# Reading a nanobody interface, one mutation at a time

The target is an EthD family reductase from Frankia: MIRWTVFYPKTEGATFDHDYYRDKHIPVFAAALGRSDVEVTRGIDGPHEASATVTFDSLDELKAALAKLDFKFLADDLPNYSTVPGQVQVSETAG

The starting binder is a nanobody of 121 residues: EVQLLESGGGEVQPGGSLRLSCAASGFTSPIYFMSWYRQAPGKQREWVSTIRSSGKTKYAESVKGRFTISRDNAKNTLYLQMSSLRAEDTAVYYCAAASYDEAIGRLTQYWGQGTLVTVKP

Backbone model:
């Protein structure tokens, strides 16, 4: 199982709009992937404001899904919900 | 190789001005926006200002009206004009650029090494 997660860091002076992210950005992102199962989190404690996670059966499936994305649109939408960009972690089940 | 190189830091009196520059090189994909961050001794890194490729700008409340961010898209160079400087503006200032990273298929923020600004007490 491959897990793709974007984490948005807490940064002094910066902001994150959780309602826009959940209600506006994520639905467009999910539709572009052809998915309805994007998991969105709001940070309670720790170094991140928010995260979004999608799982895949393989790295090939992940690469195929990422190839569908319109990065210009995603980059243009980022300022509507976050002062800073997210950081991606790609992981596999280890146990 | 992607590189961001800051310059223009130095020592200044309170109320003085400095202009920081950041030269971006090695990017093979568009730079969607560029930002300044700063880190004072013993503090966490703080976002200062962002300029988008459209020219639209945003500023942290602590610097509004005193700092002006600008960008020369032809040179991929970012500027920060700082005026009315205060002791609390003393920090290492970092340039950042957000661009597409093909290796992970994602927009990634790249960082410079920083330039020191010291405002005398």
């Amino acid at each position: 199982m491959i897990r793709w997660t974007v984490f948005y860091p807490k940064t002094e002076g910066a902001t994150f709009d959780h309602d826009y992210y959940r209600d506006k950005h994520i639905p467009v992102f999910a539709a572009a992937l052809g998915r309805s199962d994007v998991e969105v989190t709001r940070g309670i404690d720790g170094p991140h404001e928010a995260s979004a996670t999608v799982t895949f059966d393989s790295l090939d499936e992940l690469k195929a899904a990422l190839a569908k994305l319109d990065f210009k649109f995603l980059a243009d939408d980022l300022p509507n919900y976050s002062t800073v960009p997210g950081q991606v972690q790609v992981s596999e089940t280890a146990g | 190789e992607v590189q961001l190189l800051e310059s223009g830091g130095g020592e200044v009196q309170p109320g003085g001005s400095l202009r920081l520059s950041c030269a971006a090189s090695g990017f093979t994909s568009p730079i969607y926006f560029m930002s300044w961050y700063r880190q004072a001794p013993g503090k966490q890194r703080e976002w200062v200002s962002t300029i988008r490729s459209s020219g639209k700008t945003k500023y942290a409340e602590s610097v509004k009206g005193r700092f002006t961010i600008s960008r020369d898209n032809a040179k991929n160079t970012l500027y920060l004009q700082m005026s009315s400087l205060r002791a609390e503006d003393t920090a290492v200032y970092y340039c950042a650029a957000a661009s597409y990273d093909e290796a992970i298929g994602r927009l990634t923020q790249y960082w410079g090494q920083g330039t020191l600004v010291t405002v005398k007490p």

Residues are numbered sequentially along each chain, not by an antibody scheme. The site combines a helical stretch of the target, Phe71 to Pro79, with the loops around Glu12 and Pro85 and the strand residue Val88. The binder's CDR loops mostly face the helical stretch and the Pro85 region, while its framework residues Tyr37, Glu46 and Trp47 meet the Glu12 loop.

All structures and binding changes here come from computation, not measurement. Each mutant is built on and compared with the baseline, the best design so far.

## Phenylalanine 33 to methionine

In the binder's CDR1, Phe33 rests against the target's Leu78 and Pro85. How does methionine look for binding?

Prediction: Unremarkable, with binding about unchanged. Met33 only grazes the target's Leu78 and Thr83, but a flexible hydrophobic chain seems an adequate substitute for the ring. The baseline keeps phenylalanine.

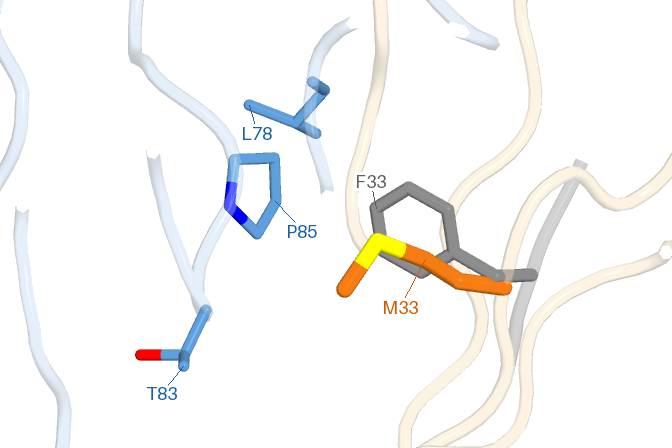
Phenylalanine 33 (gray) to methionine (orange), with the target's Leu78, Thr83 and Pro85 in blue. Only one of the repeated predictions is pictured each time, with dashes for its possible hydrogen bonds; a bond that most other predictions lack is treated as absent in the text.

## Tyrosine 32 to isoleucine

Neighboring Tyr32 lies against the target's Lys72 and Ala75. Is isoleucine expected to strengthen or weaken binding?

Prediction: Weaken it. The mutant has no reliable modelled placement, so its contacts are unknown. A shorter, branched chain may cover the helix less well than a ring.

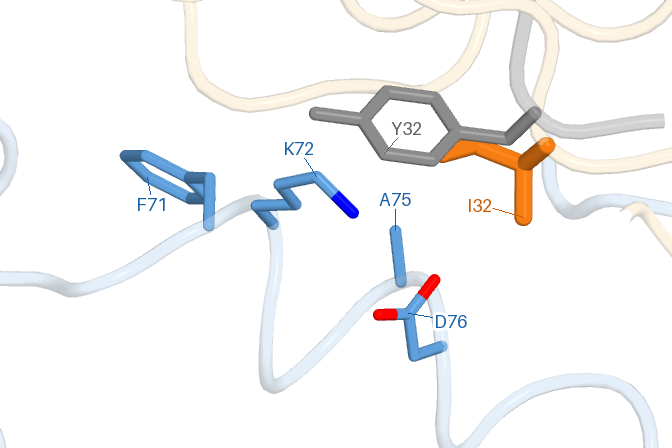
Tyrosine 32 to isoleucine, with the target's Phe71, Lys72, Ala75 and Asp76.

## Glutamine 109 to leucine

In CDR3, Gln109 touches the target's Pro85. Does the leucine mutant lose affinity?

Prediction: Yes, a great deal is lost. No convincing bound arrangement emerges. Leucine is similar in size, so glutamine's polar amide or slimmer shape may matter.

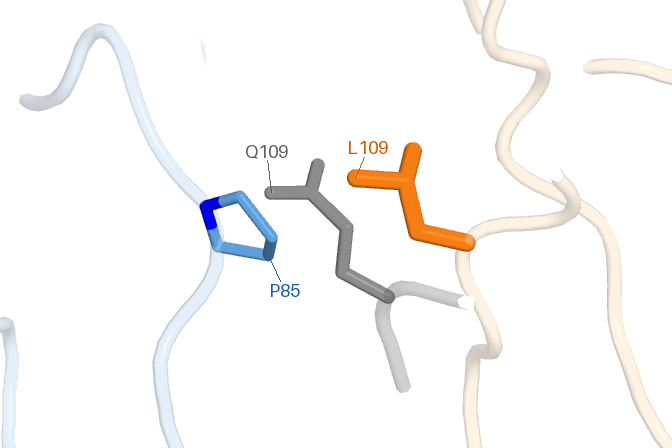
Glutamine 109 to leucine, with the target's Pro85.

## Phenylalanine 33 to valine

Valine replaces the binder ring that meets the target's Leu78 and Pro85. Does this help, hurt or make no difference?

Prediction: It hurts badly. The modelled complex is uncertain, but valine is probably too short to span the gap that phenylalanine or methionine can.

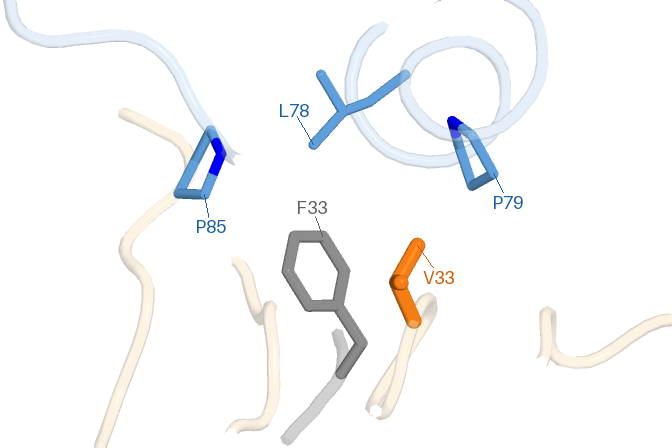
Phenylalanine 33 to valine, with the target's Leu78, Pro79 and Pro85.

## Arginine 52 to glutamate

In CDR2, Arg52 leans on the target's Pro79. How does reversing its charge with glutamate look?

Prediction: Very poor; binding deteriorates sharply. There is no trustworthy structure to inspect, though repulsion from the target's nearby Asp76 is a plausible cause.

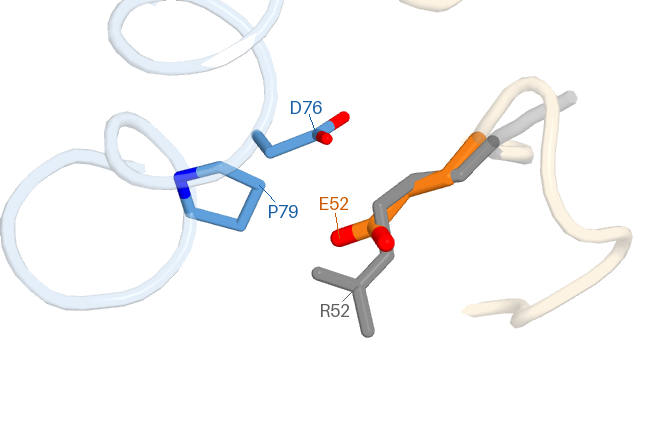
Arginine 52 to glutamate, overlaid on the baseline's pose, with the target's Asp76 and Pro79.

## Phenylalanine 33 to tryptophan

Tryptophan enlarges the binder ring facing the target's Leu78 and Pro85. Should binding strengthen or weaken?

Prediction: It weakens greatly. The binder cannot be placed with confidence. The double ring may be too bulky, which suggests that hydrophobicity alone is not enough here.

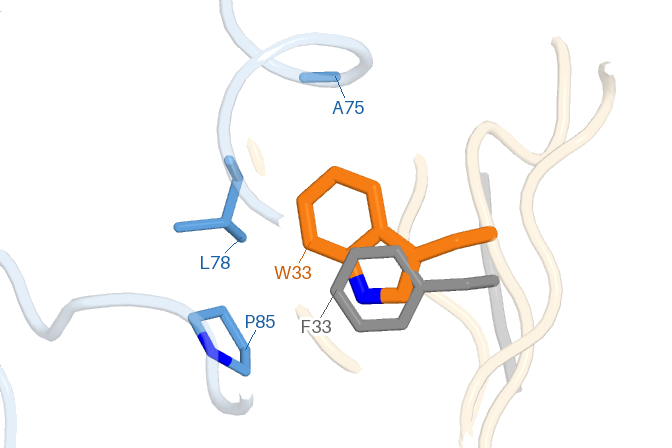
Phenylalanine 33 to tryptophan, with the target's Ala75, Leu78 and Pro85.

## Arginine 106 to lysine

Arg106 in CDR3 contacts the target's Val88. Does lysine, also positively charged, cost affinity?

Prediction: Yes, affinity falls. The new contacts are uncertain. Since the charge is preserved, arginine's longer reach or flat guanidinium group may be what counts.

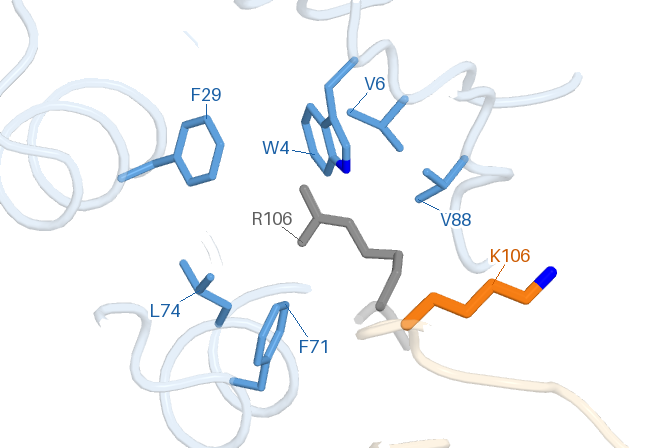
Arginine 106 to lysine, with target residues including Trp4, Phe71 and Val88.

## Arginine 52 to histidine

Histidine puts a compact ring where the binder's arginine meets the target's Pro79. Is that helpful, harmful or neutral?

Prediction: Very helpful, and this mutant becomes the baseline. His52 hydrogen-bonds to the backbone of the target's Ala75 and sits against Asp76 and Pro79. Elsewhere, the binder's Tyr32 gains the target's Phe71, Trp47 gains Val84, and Phe33 trades Pro85 for Pro79. A ring that both packs and hydrogen-bonds probably seats the binder better.

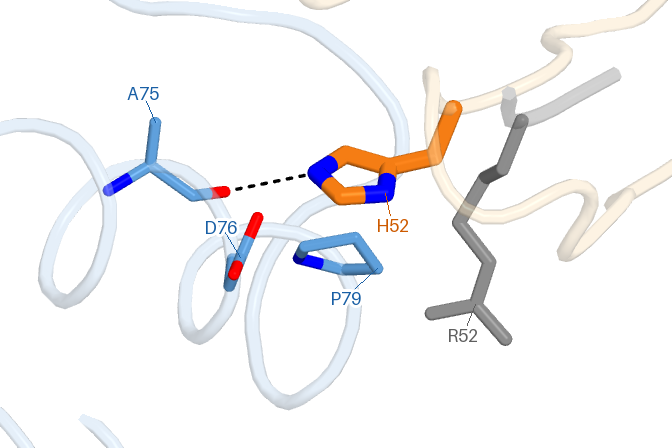
Arginine 52 to histidine, with the target's Ala75, Asp76 and Pro79.

## Leucine 107 to isoleucine

In this baseline, Leu107 of CDR3 touches the target's Phe71. How does its isomer isoleucine look?

Prediction: Much the same for binding. Ile107 meets the target's Val88 instead, while the binder's Phe33 shifts from Pro79 to Val84 and Pro85. The exchanges appear to balance, and leucine stays.

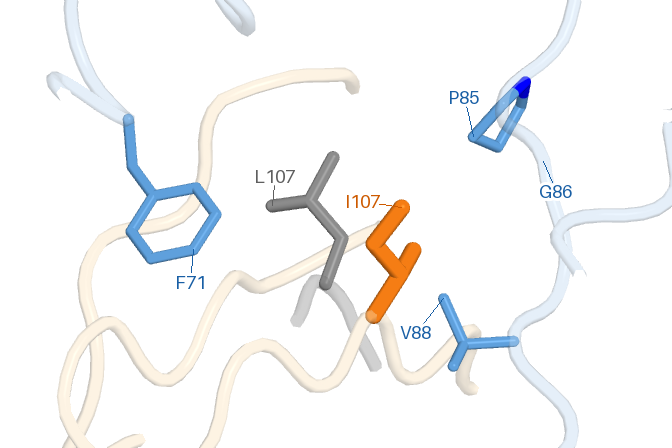
Leucine 107 to isoleucine, with the target's Phe71, Pro85, Gly86 and Val88.

## Tyrosine 32 to aspartate

The binder's Tyr32 now covers the target's Phe71, Lys72 and Ala75. Will aspartate strengthen or weaken binding?

Prediction: Weaken it severely. Asp32 merely brushes Ala75, and the binder's Leu107 loses Phe71. A small charged group seems a poor replacement for a broad ring on this largely nonpolar patch.

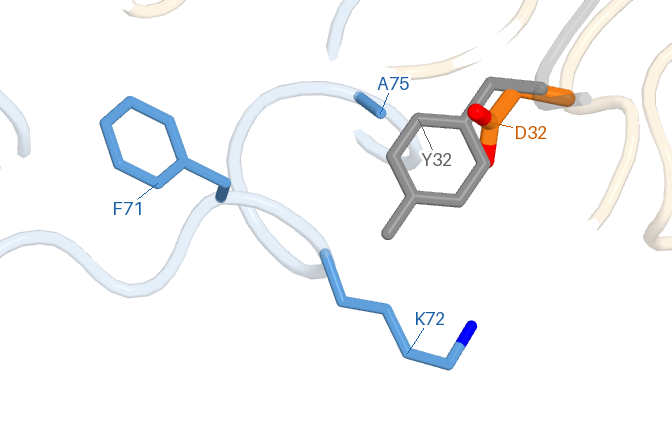
Tyrosine 32 to aspartate, with the target's Phe71, Lys72 and Ala75.

## Phenylalanine 33 to tyrosine

The binder's Phe33 now contacts the target's Ala75, Leu78 and Pro79. Does adding a hydroxyl to make tyrosine reduce affinity?

Prediction: Yes, affinity drops. Tyr33 keeps Leu78 and Pro79 and swaps Ala75 for Pro85, while the binder's Tyr32 and Leu107 both lose the target's Phe71. Accommodating the hydroxyl may disturb neighboring packing.

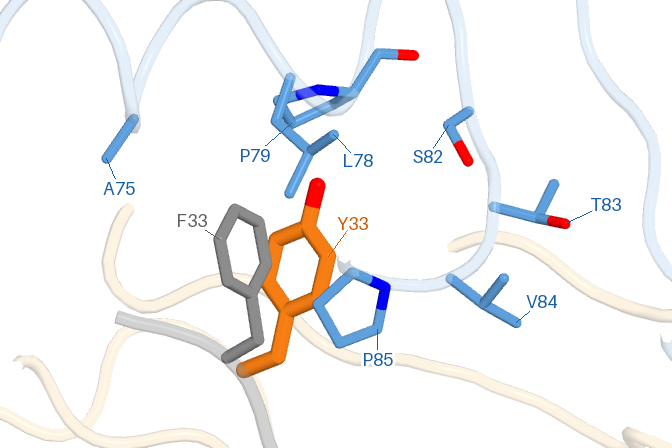
Phenylalanine 33 to tyrosine, with target residues including Ala75, Leu78, Pro79 and Pro85.

## Glycine 105 to isoleucine

Gly105 in CDR3 scarcely reaches the target's Leu66 and Phe71. How would you rate isoleucine: helps, hurts or neutral?

Prediction: Hurts. Ile105 does settle against Leu66, so the contacts do not explain the loss. The loop may need glycine's backbone freedom.

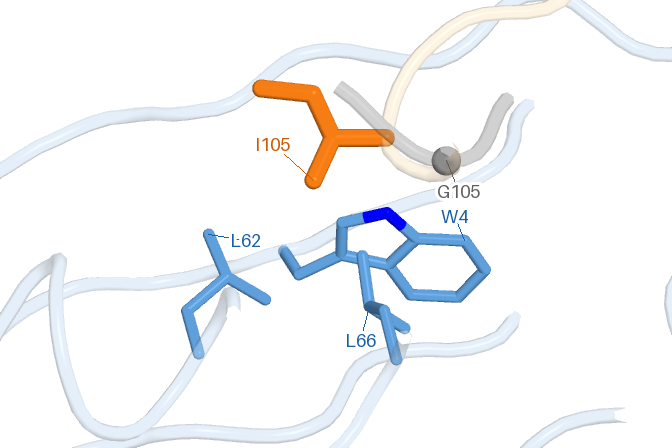
Glycine 105 to isoleucine, with the target's Trp4, Leu62 and Leu66.

## Tyrosine 32 to glutamate

Glutamate replaces the binder ring lying across the target's Phe71, Lys72 and Ala75. What is the outlook for binding?

Prediction: Poor; binding deteriorates. Glu32 retains Ala75 but sits near the target's Asp76, which likely repels it. The binder's Leu107 loses Phe71, and a new hydrogen bond from its Ser53 to Lys72 apparently cannot compensate.

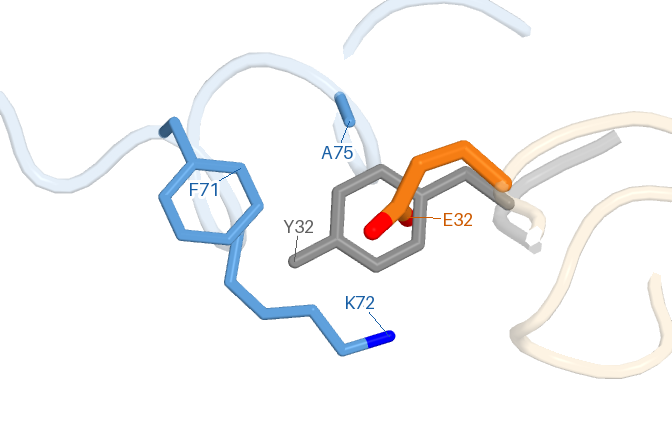
Tyrosine 32 to glutamate, with the target's Phe71, Lys72 and Ala75.

## Phenylalanine 33 to tryptophan, alongside His52

With His52 present, the binder's Phe33 touches the target's Ala75, Leu78 and Pro79. Does tryptophan strengthen or weaken binding in this setting?

Prediction: It weakens binding again. Trp33 reaches the target's Leu78, Thr83, Val84 and Pro85, but the binder's Leu107 loses the target's Phe71. Making room for the larger ring may cost packing elsewhere.

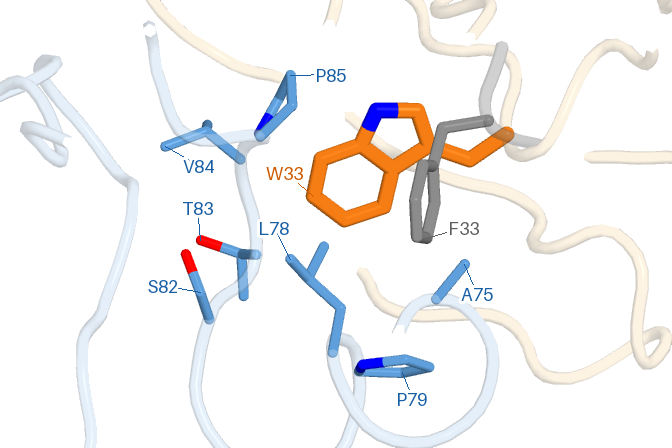
Phenylalanine 33 to tryptophan, with target residues including Leu78, Thr83, Val84 and Pro85.

## Glutamine 109 to tryptophan

Tryptophan takes the place of the binder's glutamine beside the target's Pro85. Is affinity lost?

Prediction: Yes, heavily. Trp109 still touches Pro85, but the binder's Tyr37 parts from the target's Val84. As with leucine, a wider, less polar side chain seems ill suited here.

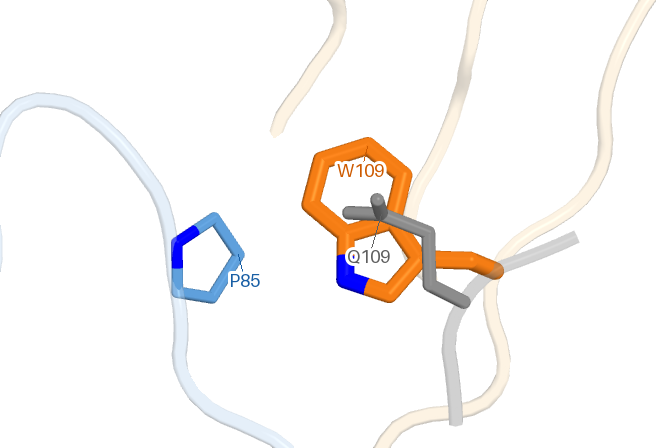
Glutamine 109 to tryptophan, with the target's Pro85.

## Phenylalanine 33 to methionine, alongside His52

Methionine replaces the binder's Phe33 where it meets the target's Ala75, Leu78 and Pro79. Does it help, hurt or leave binding alone?

Prediction: It helps, and Met33 joins His52 in the baseline. It nestles against the target's Leu78, Val84 and Pro85. The binder's Tyr32 also gains Leu78 and Pro85, and its Leu107 gains the target's Gly86. Tryptophan reaches similar residues, so methionine's advantage may be a flexibility that lets its neighbors pack too. The same mutation is neutral alongside Arg52, so context matters.

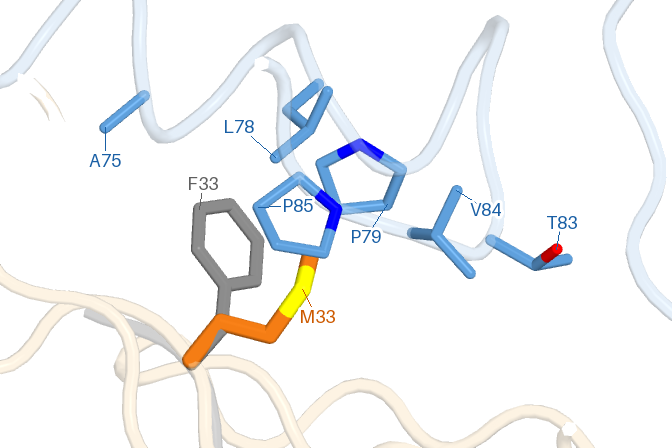
Phenylalanine 33 to methionine, with target residues including Leu78, Val84 and Pro85.

## Histidine 52 to tyrosine

The binder's His52 hydrogen-bonds to the target's Ala75 backbone and touches Asp76 and Pro79. How does tyrosine look for binding?

Prediction: Promising; binding improves, and Tyr52 enters the baseline. It lies against the target's Leu78 and Pro79 and hydrogen-bonds to the Ser82 backbone. The binder's Trp47 adds a hydrogen bond to the target's Thr83 backbone. Tyrosine's length probably lets it bridge helix and loop.

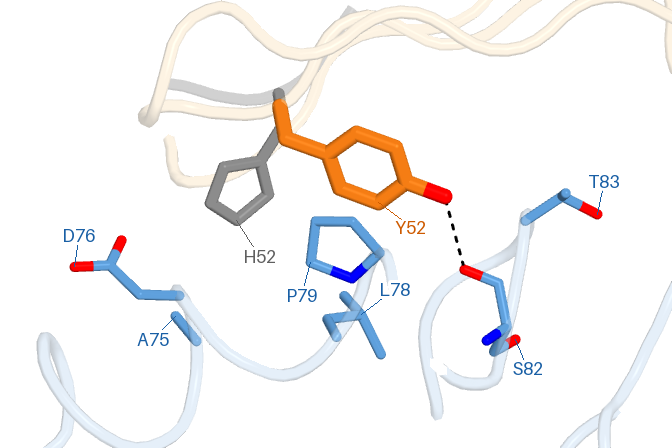
Histidine 52 to tyrosine, with target residues including Ala75, Leu78, Pro79 and Ser82.

## Lysine 56 to isoleucine

Lys56 in CDR2 rests on the target's Pro79. Should isoleucine strengthen or weaken binding?

Prediction: Neither; binding stays about the same. Ile56 keeps that contact, suggesting that it relies on the carbon chain more than the charge. The baseline retains lysine.

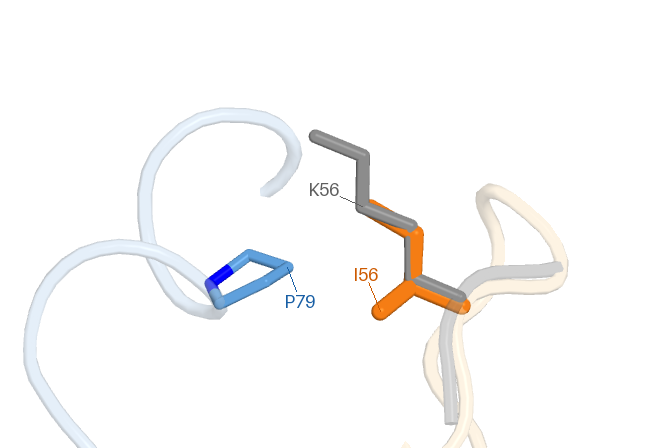
Lysine 56 to isoleucine, with the target's Pro79.

## The resulting design

The best design carries phenylalanine 33 to methionine and arginine 52 to tyrosine, and is predicted to bind far better than the start, with a confidently modelled interface.

Its sequence is: EVQLLESGGGEVQPGGSLRLSCAASGFTSPIYMMSWYRQAPGKQREWVSTIYSSGKTKYAESVKGRFTISRDNAKNTLYLQMSSLRAEDTAVYYCAAASYDEAIGRLTQYWGQGTLVTVKP

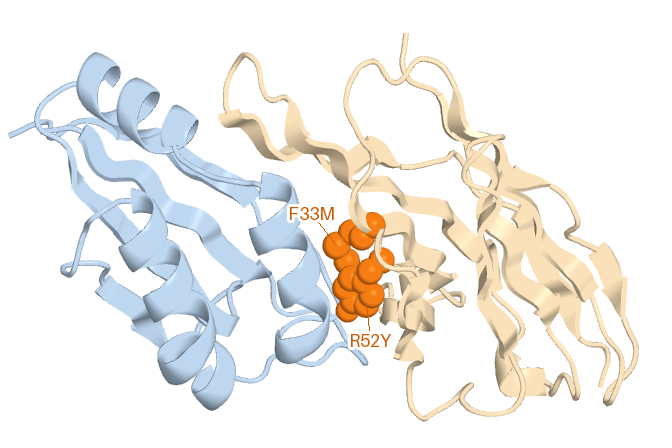
The whole complex, with the target in pale blue, the binder in pale orange and the changed side chains, Met33 and Tyr52, as orange spheres.

## What this target wants from a binder

The predictions favor close packing over the target's Phe71, Leu78, Pro79 and Pro85, supported by hydrogen bonds to its backbone. At binder position 52 they prefer a ring that can hydrogen-bond, with tyrosine ahead of histidine and both well ahead of arginine. At position 33, flexible methionine does best once position 52 holds a ring, while valine, tyrosine and tryptophan all trail phenylalanine.

They also favor keeping the binder's aromatic Tyr32, small Gly105, long Arg106 and polar Gln109. Position 107 accepts leucine or isoleucine, and position 56 lysine or isoleucine. The binder's Tyr37, Glu46 and Trp47 hold the target's loops in the model, though no mutant tests them.

For predicted binding, avoid acidic residues at binder positions 32 and 52, near the target's Asp76, and extra bulk at 33, 105 or 109.